User: How does a binder grip a surface that mixes charged side chains with exposed aromatic and aliphatic ones, across both helix and strand? My target is a bacterial WYL domain-containing protein, and my binder is a nanobody.

Target: MPFDEKLKFLQQAIEGKKKLEIVYLKTSDEKSKRVIEPFYLGELDYQGKNFFGLEAYCFKRKEMRHFRVDRILEMKEVQ

Starting nanobody: QVQLQESGGGSVQAGGSLTLSCAASGYSIKYRAMGWFRQAPGKENEGVAAITALLDRTTYADSVKGRFTISRDNAKDTVYLRMNSLKPEDTAIYYCASGSIGRRPFSGFKYWGQGTQVTVSS

The two are predicted to dock like this:
């Protein structure tokens, strides 16, 4: 999925308060599948480091998490 | 490094029109939410208009709906606020801001301009 299309999809999910199943490439380069609820898309500051990303509730971890958009490999709405 | 510079402010009579511009430098606005905020003397900063990236969803404060229009030109890295039917109550310093897309309008704005004065006399 092209970067612009990922952003449009994520923006629509934020607006519609949707839950998403994503395949995420962790820093270890392992793939992880999880359900998230996205809240915020743009430049994020985490521990003094700026990055372009997604702030979302992760149902696997039961907490708010930051995700790099370029590491989200697949996305779909959860029914 | 990121700089936002407002222009187009000034004095007008009630019922008049102005268009504000905000040029971004060191920063592409293509993937950013952009917004206009204002602060009148003795009042808190308030959101006026915002536009999201890519889908160009707009949000307006109730006090300006139907009178103000936000737009963006990504090729020029510039955002605009066209203000029509101006009232004395619109007198304020107007700030351009850049931020992120969230569920709450007017939240998540990180970079700010210096402001431009708009004065509307009766």
């Amino acid at each position: 999925m092209p970067f612009d299309e990922k952003l449009k999809f994520l923006q629509q999910a934020i607006e519609g308060k949707k839950k998403l199943e994503i395949v995420y490439l962790k820093t270890s380069d392992e793939k992880s599948k999880r359900v998230i609820e996205p809240f915020y898309l743009g430049e994020l500051d985490y521990q003094g480091k700026n990055f372009f990303g997604l702030e979302a509730y992760c149902f696997k971890r039961k907490e708010m998490r930051h995700f790099r958009v370029d590491r989200i490999l697949e996305m779909k709405e959860v029914q | 490094q990121v700089q936002l510079q407002e222009s187009g402010g000034g004095s007008v009579q009630a019922g008049g029109s102005l268009t504000l511009s905000c040029a971004a430098s060191g920063y592409s606005i293509k993937y950013r939410a952009m917004g206009w905020f204002r602060q009148a003397p003795g009042k808190e900063n308030e959101g006026v208009a915002a536009i999201t990236a890519l889908l160009d969803r707009t949000t307006y404060a109730d006090s300006v709906k139907g009178r103000f229009t936000i737009s963006r030109d990504n090729a020029k890295d510039t955002v605009y606020l066209r203000m029509n039917s101006l009232k004395p109550e619109d007198t304020a310093i107007y700030y351009c801001a850049s931020g992120s897309i969230g569920r709450r309008p007017f939240s998540g704005f990180k970079y700010w301009g210096q402001g431009t004065q708009v004065t509307v006399s009766s």

Advisor: It has to cover nonpolar patches while giving partners to any polar groups it takes out of water. The structures and binding changes here are all computed, not measured. Numbering runs sequentially along each chain, without an antibody scheme. Each mutant is compared with the parent sequence, the best design so far.

User: In CDR2, Arg57 forms a salt bridge with target Glu15. Does arginine 57 to tyrosine compromise recognition?

Advisor: Yes, predicted recognition suffers. No reliable binding pose emerges, probably because neutral tyrosine cannot replace the charge pair.

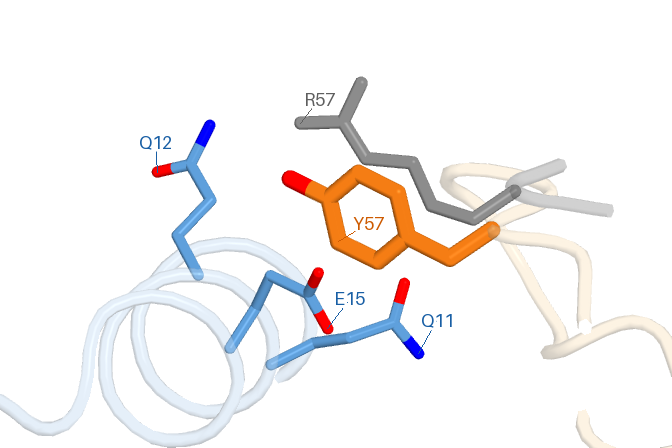
Arginine 57 to tyrosine near target Gln11, Gln12 and Glu15, with the old side chain gray, the new one orange and target residues blue. Each close-up shows one of several predicted models, with close polar atoms joined by dashes; a bond that most other predictions lack is treated as absent in the text.

User: In CDR1, Tyr31 lies against target Phe3, Asp4, Leu7 and Phe52, hydrogen bonding to Asp4. Is the tyrosine 31 to tryptophan mutant a stronger binder?

Advisor: No, it is predicted to be far weaker, with no dependable pose. The larger ring may fit poorly, and it lacks the hydroxyl.

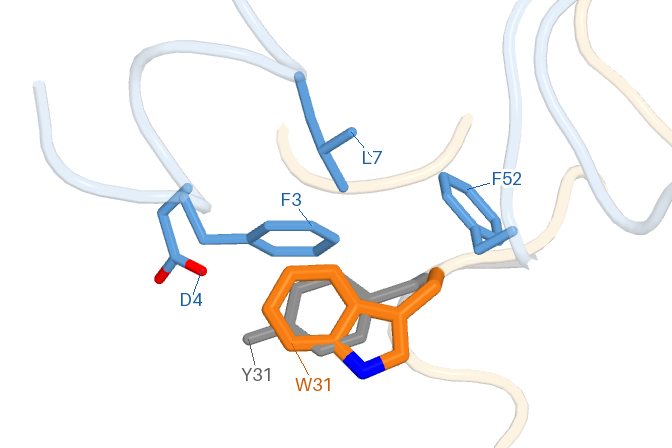
Tyrosine 31 to tryptophan beside target Phe3, Asp4, Leu7 and Phe52.

User: In CDR3, Ser100 touches target Tyr40 and Gly42 and hydrogen bonds to the Glu43 backbone. Weaker or stronger with serine 100 to arginine?

Advisor: Stronger in the prediction, so this becomes the parent sequence. Arginine lies along target Tyr40, Leu41, Gly42 and Leu44 and pairs with Glu55, while binder Arg32 leaves target Phe52. Its longer reach across the strand plausibly helps.

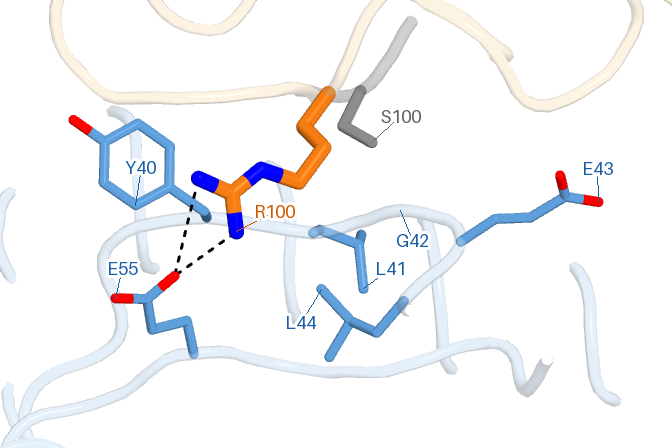
Serine 100 to arginine with target Tyr40 through Leu44 and Glu55.

User: Binder Lys30 pairs with target Asp4, and Gly102 grazes target Ile14, Phe39 and Tyr40. Does lysine 30 to asparagine with glycine 102 to phenylalanine compromise recognition?

Advisor: Yes, severely in the prediction, leaving the pose uncertain. Lost charge, added bulk or both could be responsible.

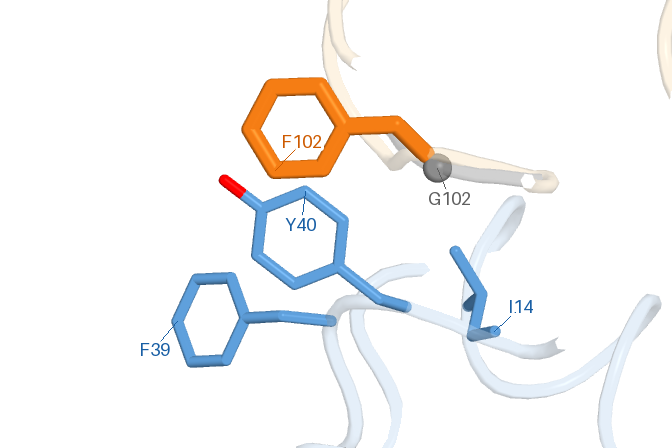
Glycine 102 to phenylalanine near target Ile14, Phe39 and Tyr40.

User: Binder Ser107 only brushes target Tyr40. Does serine 107 to lysine make a stronger binder?

Advisor: Yes, modelled binding is stronger, and the mutation is kept. Lysine makes no lasting target contact. Binder Leu54 picks up contact with target Asp4, but the contacts do not clearly explain the gain.

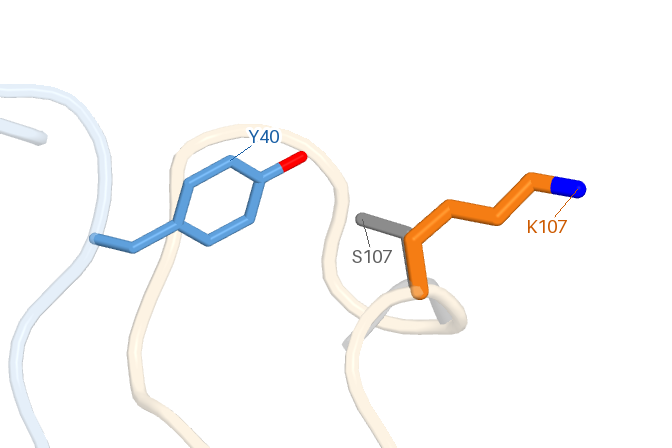
Serine 107 to lysine near target Tyr40.

User: Binder Arg32 forms a salt bridge with target Glu43. Weaker or stronger with arginine 32 to phenylalanine?

Advisor: Much weaker, as computed. The ring rests on Glu43, which gains a salt bridge from binder Lys110 and a hydrogen bond from binder Tyr111. These apparently cannot make up for the original pairing.

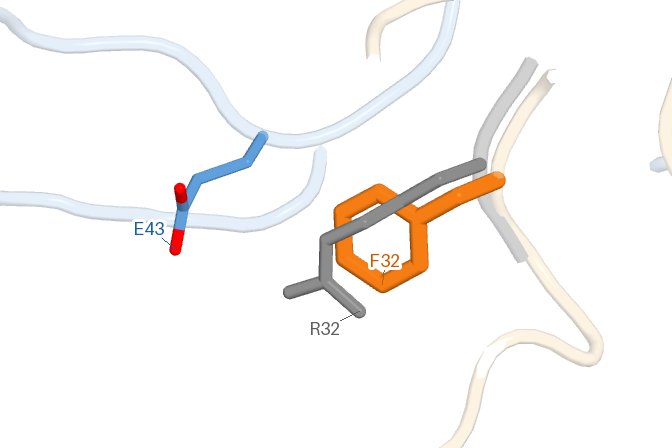
Arginine 32 to phenylalanine beside target Glu43.

User: Binder Ala33 has no persistent target contact, and Gly102 skims target Ile14, Phe39 and Tyr40. Does alanine 33 to valine with glycine 102 to glutamate compromise recognition?

Advisor: No, predicted recognition improves, and both enter the parent sequence. Val33 makes no stable contact, while Glu102 rests against target Tyr40. Binder Ile101 gains target Ile14, and binder Lys110 hydrogen bonds to target Asn50. Closer packing may outweigh two lost links, from binder Arg100 to target Glu55 and from the binder's Ala53 backbone to target Gln11. This mutant alone cannot apportion the credit.

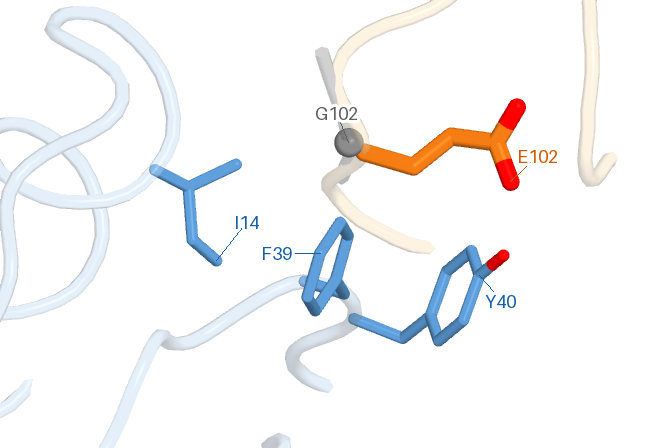
Glycine 102 to glutamate near target Ile14, Phe39 and Tyr40.

User: Binder Arg32 pairs with target Glu43, and Lys110 bonds to target Asn50. Does arginine 32 to lysine with lysine 110 to serine give a stronger binder?

Advisor: No, it is expected to be weaker. Lys32 keeps the salt bridge and binder Arg100 regains target Glu55, but Ser110 loses the hydrogen bond. That loss or lysine's different geometry at 32 could be the cost.

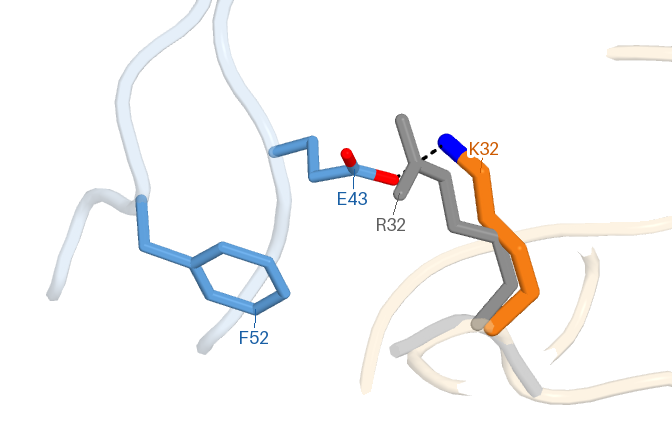
Arginine 32 to lysine near target Glu43 and Phe52.

User: Binder Lys30 pairs with target Asp4. Weaker or stronger with lysine 30 to arginine?

Advisor: Neither, by prediction, so lysine stays. Arginine forms the same salt bridge, suggesting that either positive side chain serves.

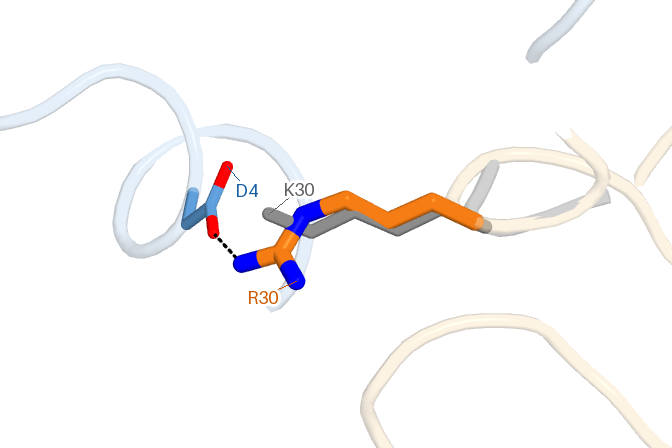
Lysine 30 to arginine beside target Asp4.

User: Binder Glu102 rests on target Tyr40. Does reverting glutamate 102 to glycine compromise recognition?

Advisor: Yes, computed binding weakens. Glycine makes only glancing contact. Binder Leu54, Ile101 and Lys110 lose target Asp4, Ile14 and Asn50 respectively, although Arg100 regains target Glu55. With Val33 still present, this isolates a contribution from glutamate, which perhaps steadies the loop.

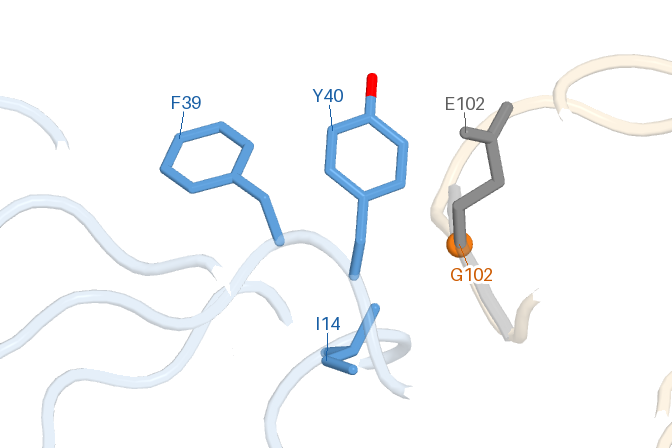
Glutamate 102 to glycine near target Ile14, Phe39 and Tyr40.

User: Binder Arg100 touches target Tyr40. Its neighbour Ile101 contacts target Gln11, Ile14 and Leu41, sharing a backbone hydrogen bond with Leu41. Is the mutant with arginine 100 to glycine and isoleucine 101 to glycine stronger?

Advisor: No, it is predicted to be far weaker and cannot be placed reliably. Two glycines probably both remove packing and loosen the loop.

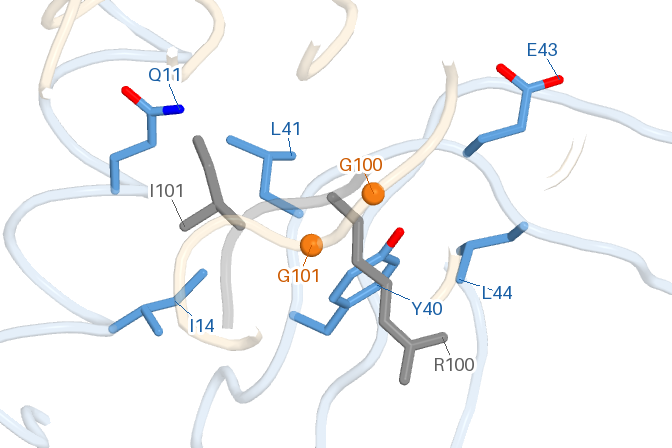
Arginine 100 and isoleucine 101 to glycine near target Gln11, Ile14, Tyr40 and Leu41.

User: Binder Tyr31 sits against target Phe3, Asp4, Leu7 and Phe52, and Leu55 against target Lys8, Gln11 and Gln12. Weaker or stronger with tyrosine 31 to phenylalanine and leucine 55 to glycine?

Advisor: Far weaker in the prediction, without a trustworthy pose. Losing the hydroxyl and losing leucine's packing may each matter.

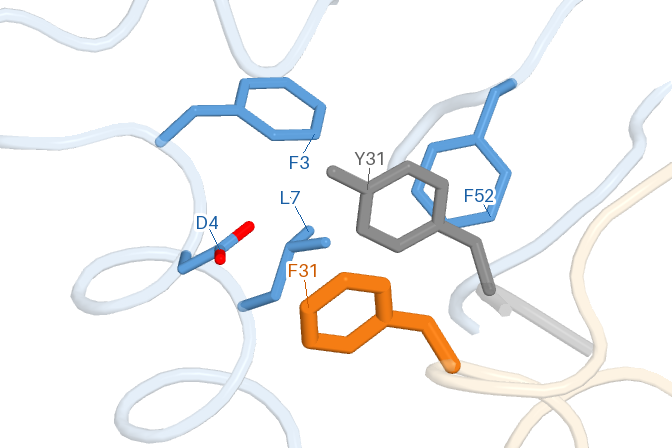
Tyrosine 31 to phenylalanine beside target Phe3, Asp4, Leu7 and Phe52.

User: Binder Tyr31 covers that same patch, and Glu102 meets target Tyr40. Does tyrosine 31 to proline with glutamate 102 to proline compromise recognition?

Advisor: Yes, predicted recognition falls sharply, and no clear pose results. The prolines replace two contacting side chains and may distort both loops.

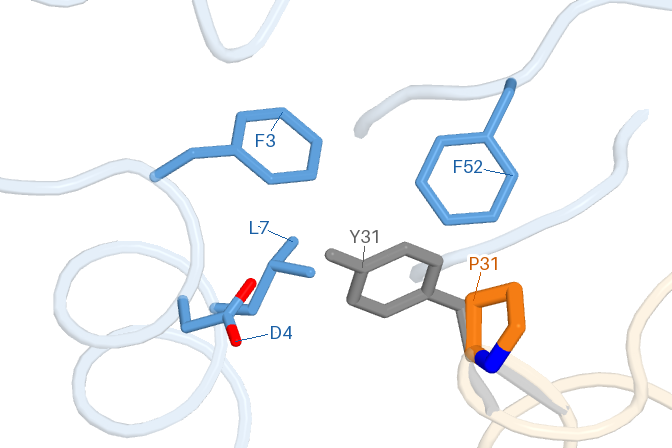
Tyrosine 31 to proline, laid onto the parent's pose, near target Phe3, Asp4, Leu7 and Phe52.

User: Binder Arg103 contacts target Ile14, Lys17, Glu37 and Phe39, pairing with Glu37 and hydrogen bonding to the Ile14 and Pro38 backbones. Is the arginine 103 to glutamine mutant stronger?

Advisor: No, it is computed to be much weaker, with its placement unresolved. Shorter, neutral glutamine probably cannot sustain that network.

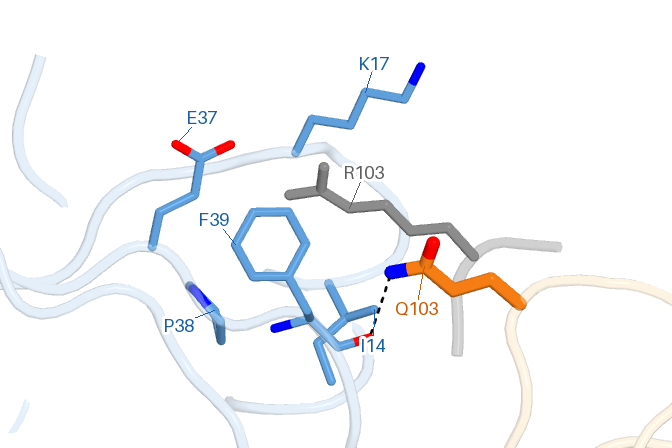
Arginine 103 to glutamine among target Ile14, Lys17, Glu37, Pro38 and Phe39.

User: Binder Leu54 lies on target Asp4, Leu7 and Lys8. Weaker or stronger with leucine 54 to isoleucine?

Advisor: Weaker, as modelled. Isoleucine keeps Leu7 and Lys8, but both it and binder Tyr31 lose packing against Asp4. Branching nearer the backbone may fit this helix less well.

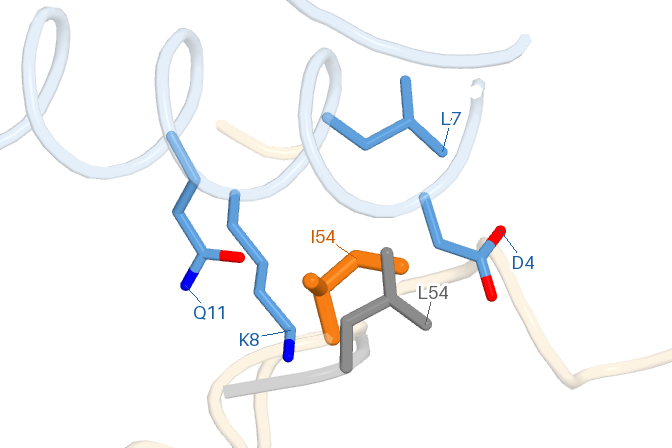
Leucine 54 to isoleucine beside target Asp4, Leu7, Lys8 and Gln11.

User: Binder Ala53 grazes target Gln11, and Leu55 covers target Lys8, Gln11 and Gln12. Does alanine 53 to serine with leucine 55 to phenylalanine compromise recognition?

Advisor: Yes, predicted recognition is much poorer. Both positions keep their neighbours, but binder Tyr31 loses packing against target Asp4, and binder Arg103 loses its bond to the target's Ile14 backbone. The interface may shift, though these small changes hardly explain so large a drop.

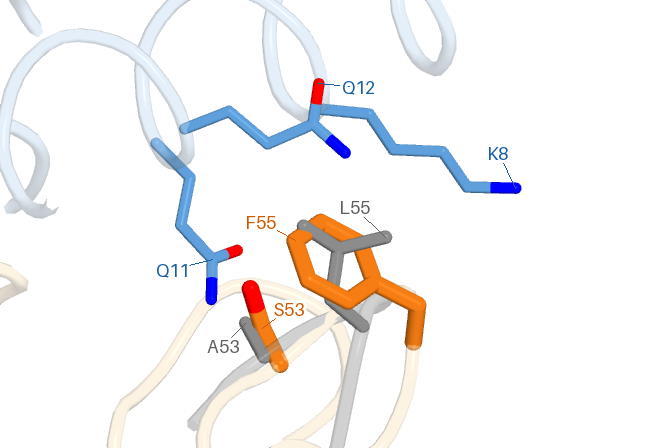
Alanine 53 to serine and leucine 55 to phenylalanine near target Lys8, Gln11 and Gln12.

User: Binder Arg57 pairs with target Glu15, and Ile101 sits among target Gln11, Ile14 and Leu41. Does arginine 57 to leucine with isoleucine 101 to arginine make a stronger binder?

Advisor: No, a far weaker one is predicted, with no settled pose. Removing a salt bridge and putting charge into a largely nonpolar spot could both hurt.

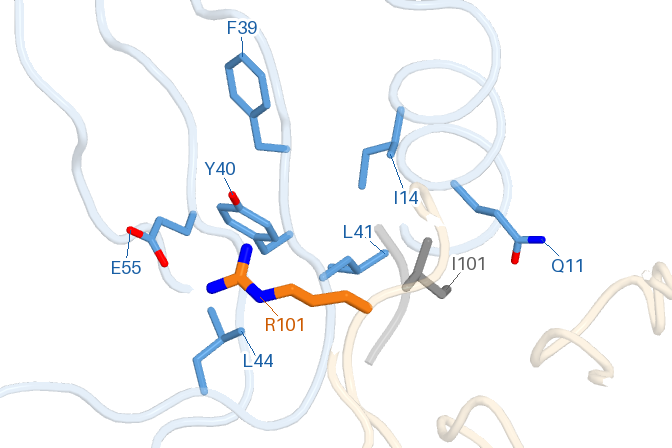
Isoleucine 101 to arginine, laid onto the parent's pose, near target Gln11, Ile14 and Leu41.

User: Binder Arg103 holds target Glu37 and the nearby backbone. Weaker or stronger with arginine 103 to tyrosine?

Advisor: Much weaker by prediction, and the pose is uncertain. Like glutamine, tyrosine lacks the charged group with several hydrogen bond donors that this site seems to need.

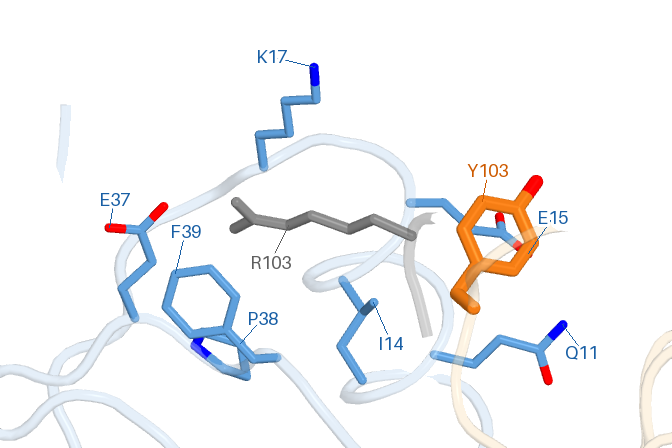
Arginine 103 to tyrosine, laid onto the parent's pose, near target Ile14, Lys17, Glu37, Pro38 and Phe39.

User: Binder Leu54 covers target Asp4, Leu7 and Lys8, and Leu55 covers target Lys8, Gln11 and Gln12. Does leucine 54 to tryptophan with leucine 55 to asparagine compromise recognition?

Advisor: Yes, modelled recognition declines. Tryptophan keeps its position's contacts, but asparagine only skims target Gln11 and Glu15. The binder's Ala53 backbone gains a bond to Gln11, while its Tyr31 loses target Phe3. Poorer helix coverage is a plausible cause, though neither mutation is isolated.

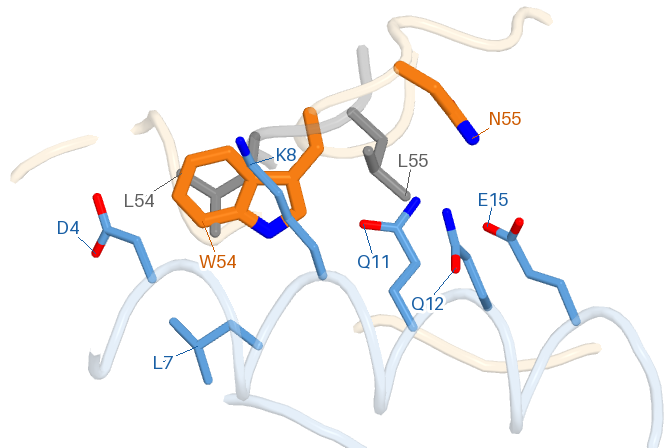
Leucine 54 to tryptophan and leucine 55 to asparagine along target Asp4, Leu7, Lys8, Gln11, Gln12 and Glu15.

User: Which design comes out best?

Advisor: It carries alanine 33 to valine, serine 100 to arginine, glycine 102 to glutamate and serine 107 to lysine. It is predicted to bind far better than the start, with a confidently modelled interface.

Final nanobody: QVQLQESGGGSVQAGGSLTLSCAASGYSIKYRVMGWFRQAPGKENEGVAAITALLDRTTYADSVKGRFTISRDNAKDTVYLRMNSLKPEDTAIYYCASGRIERRPFKGFKYWGQGTQVTVSS

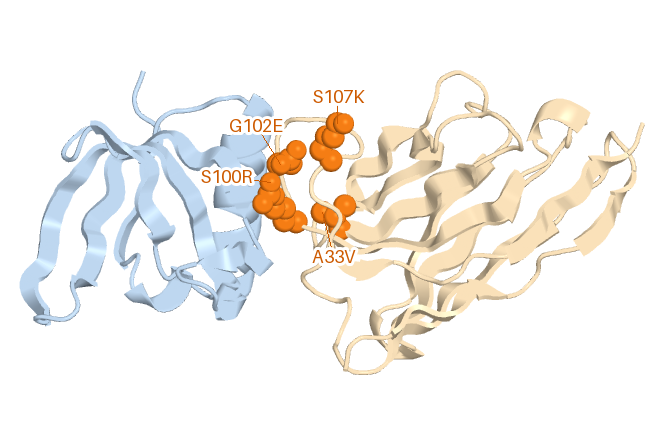
The final complex, with the target pale blue, the binder pale orange and side chains that differ from the start as orange spheres.

User: What does this target want from a binder?

Advisor: The predictions favor positive side chains facing the target's acids: lysine or arginine at binder position 30 for Asp4, and arginines at 32, 57 and 103 for Glu43, Glu15 and Glu37. They also favor closely fitted packing against the target helix from binder Tyr31, Leu54, Leu55 and Ile101, though the evidence at 55 and 101 comes only from paired mutations. Binder Arg100 and Glu102 both meet target Tyr40 despite opposite charges, suggesting that reach matters there, while Lys107 helps for no evident structural reason.

They disfavor neutral replacements at the salt bridges, tryptophan at 31, isoleucine at 54, and glycine or proline in place of contacting side chains.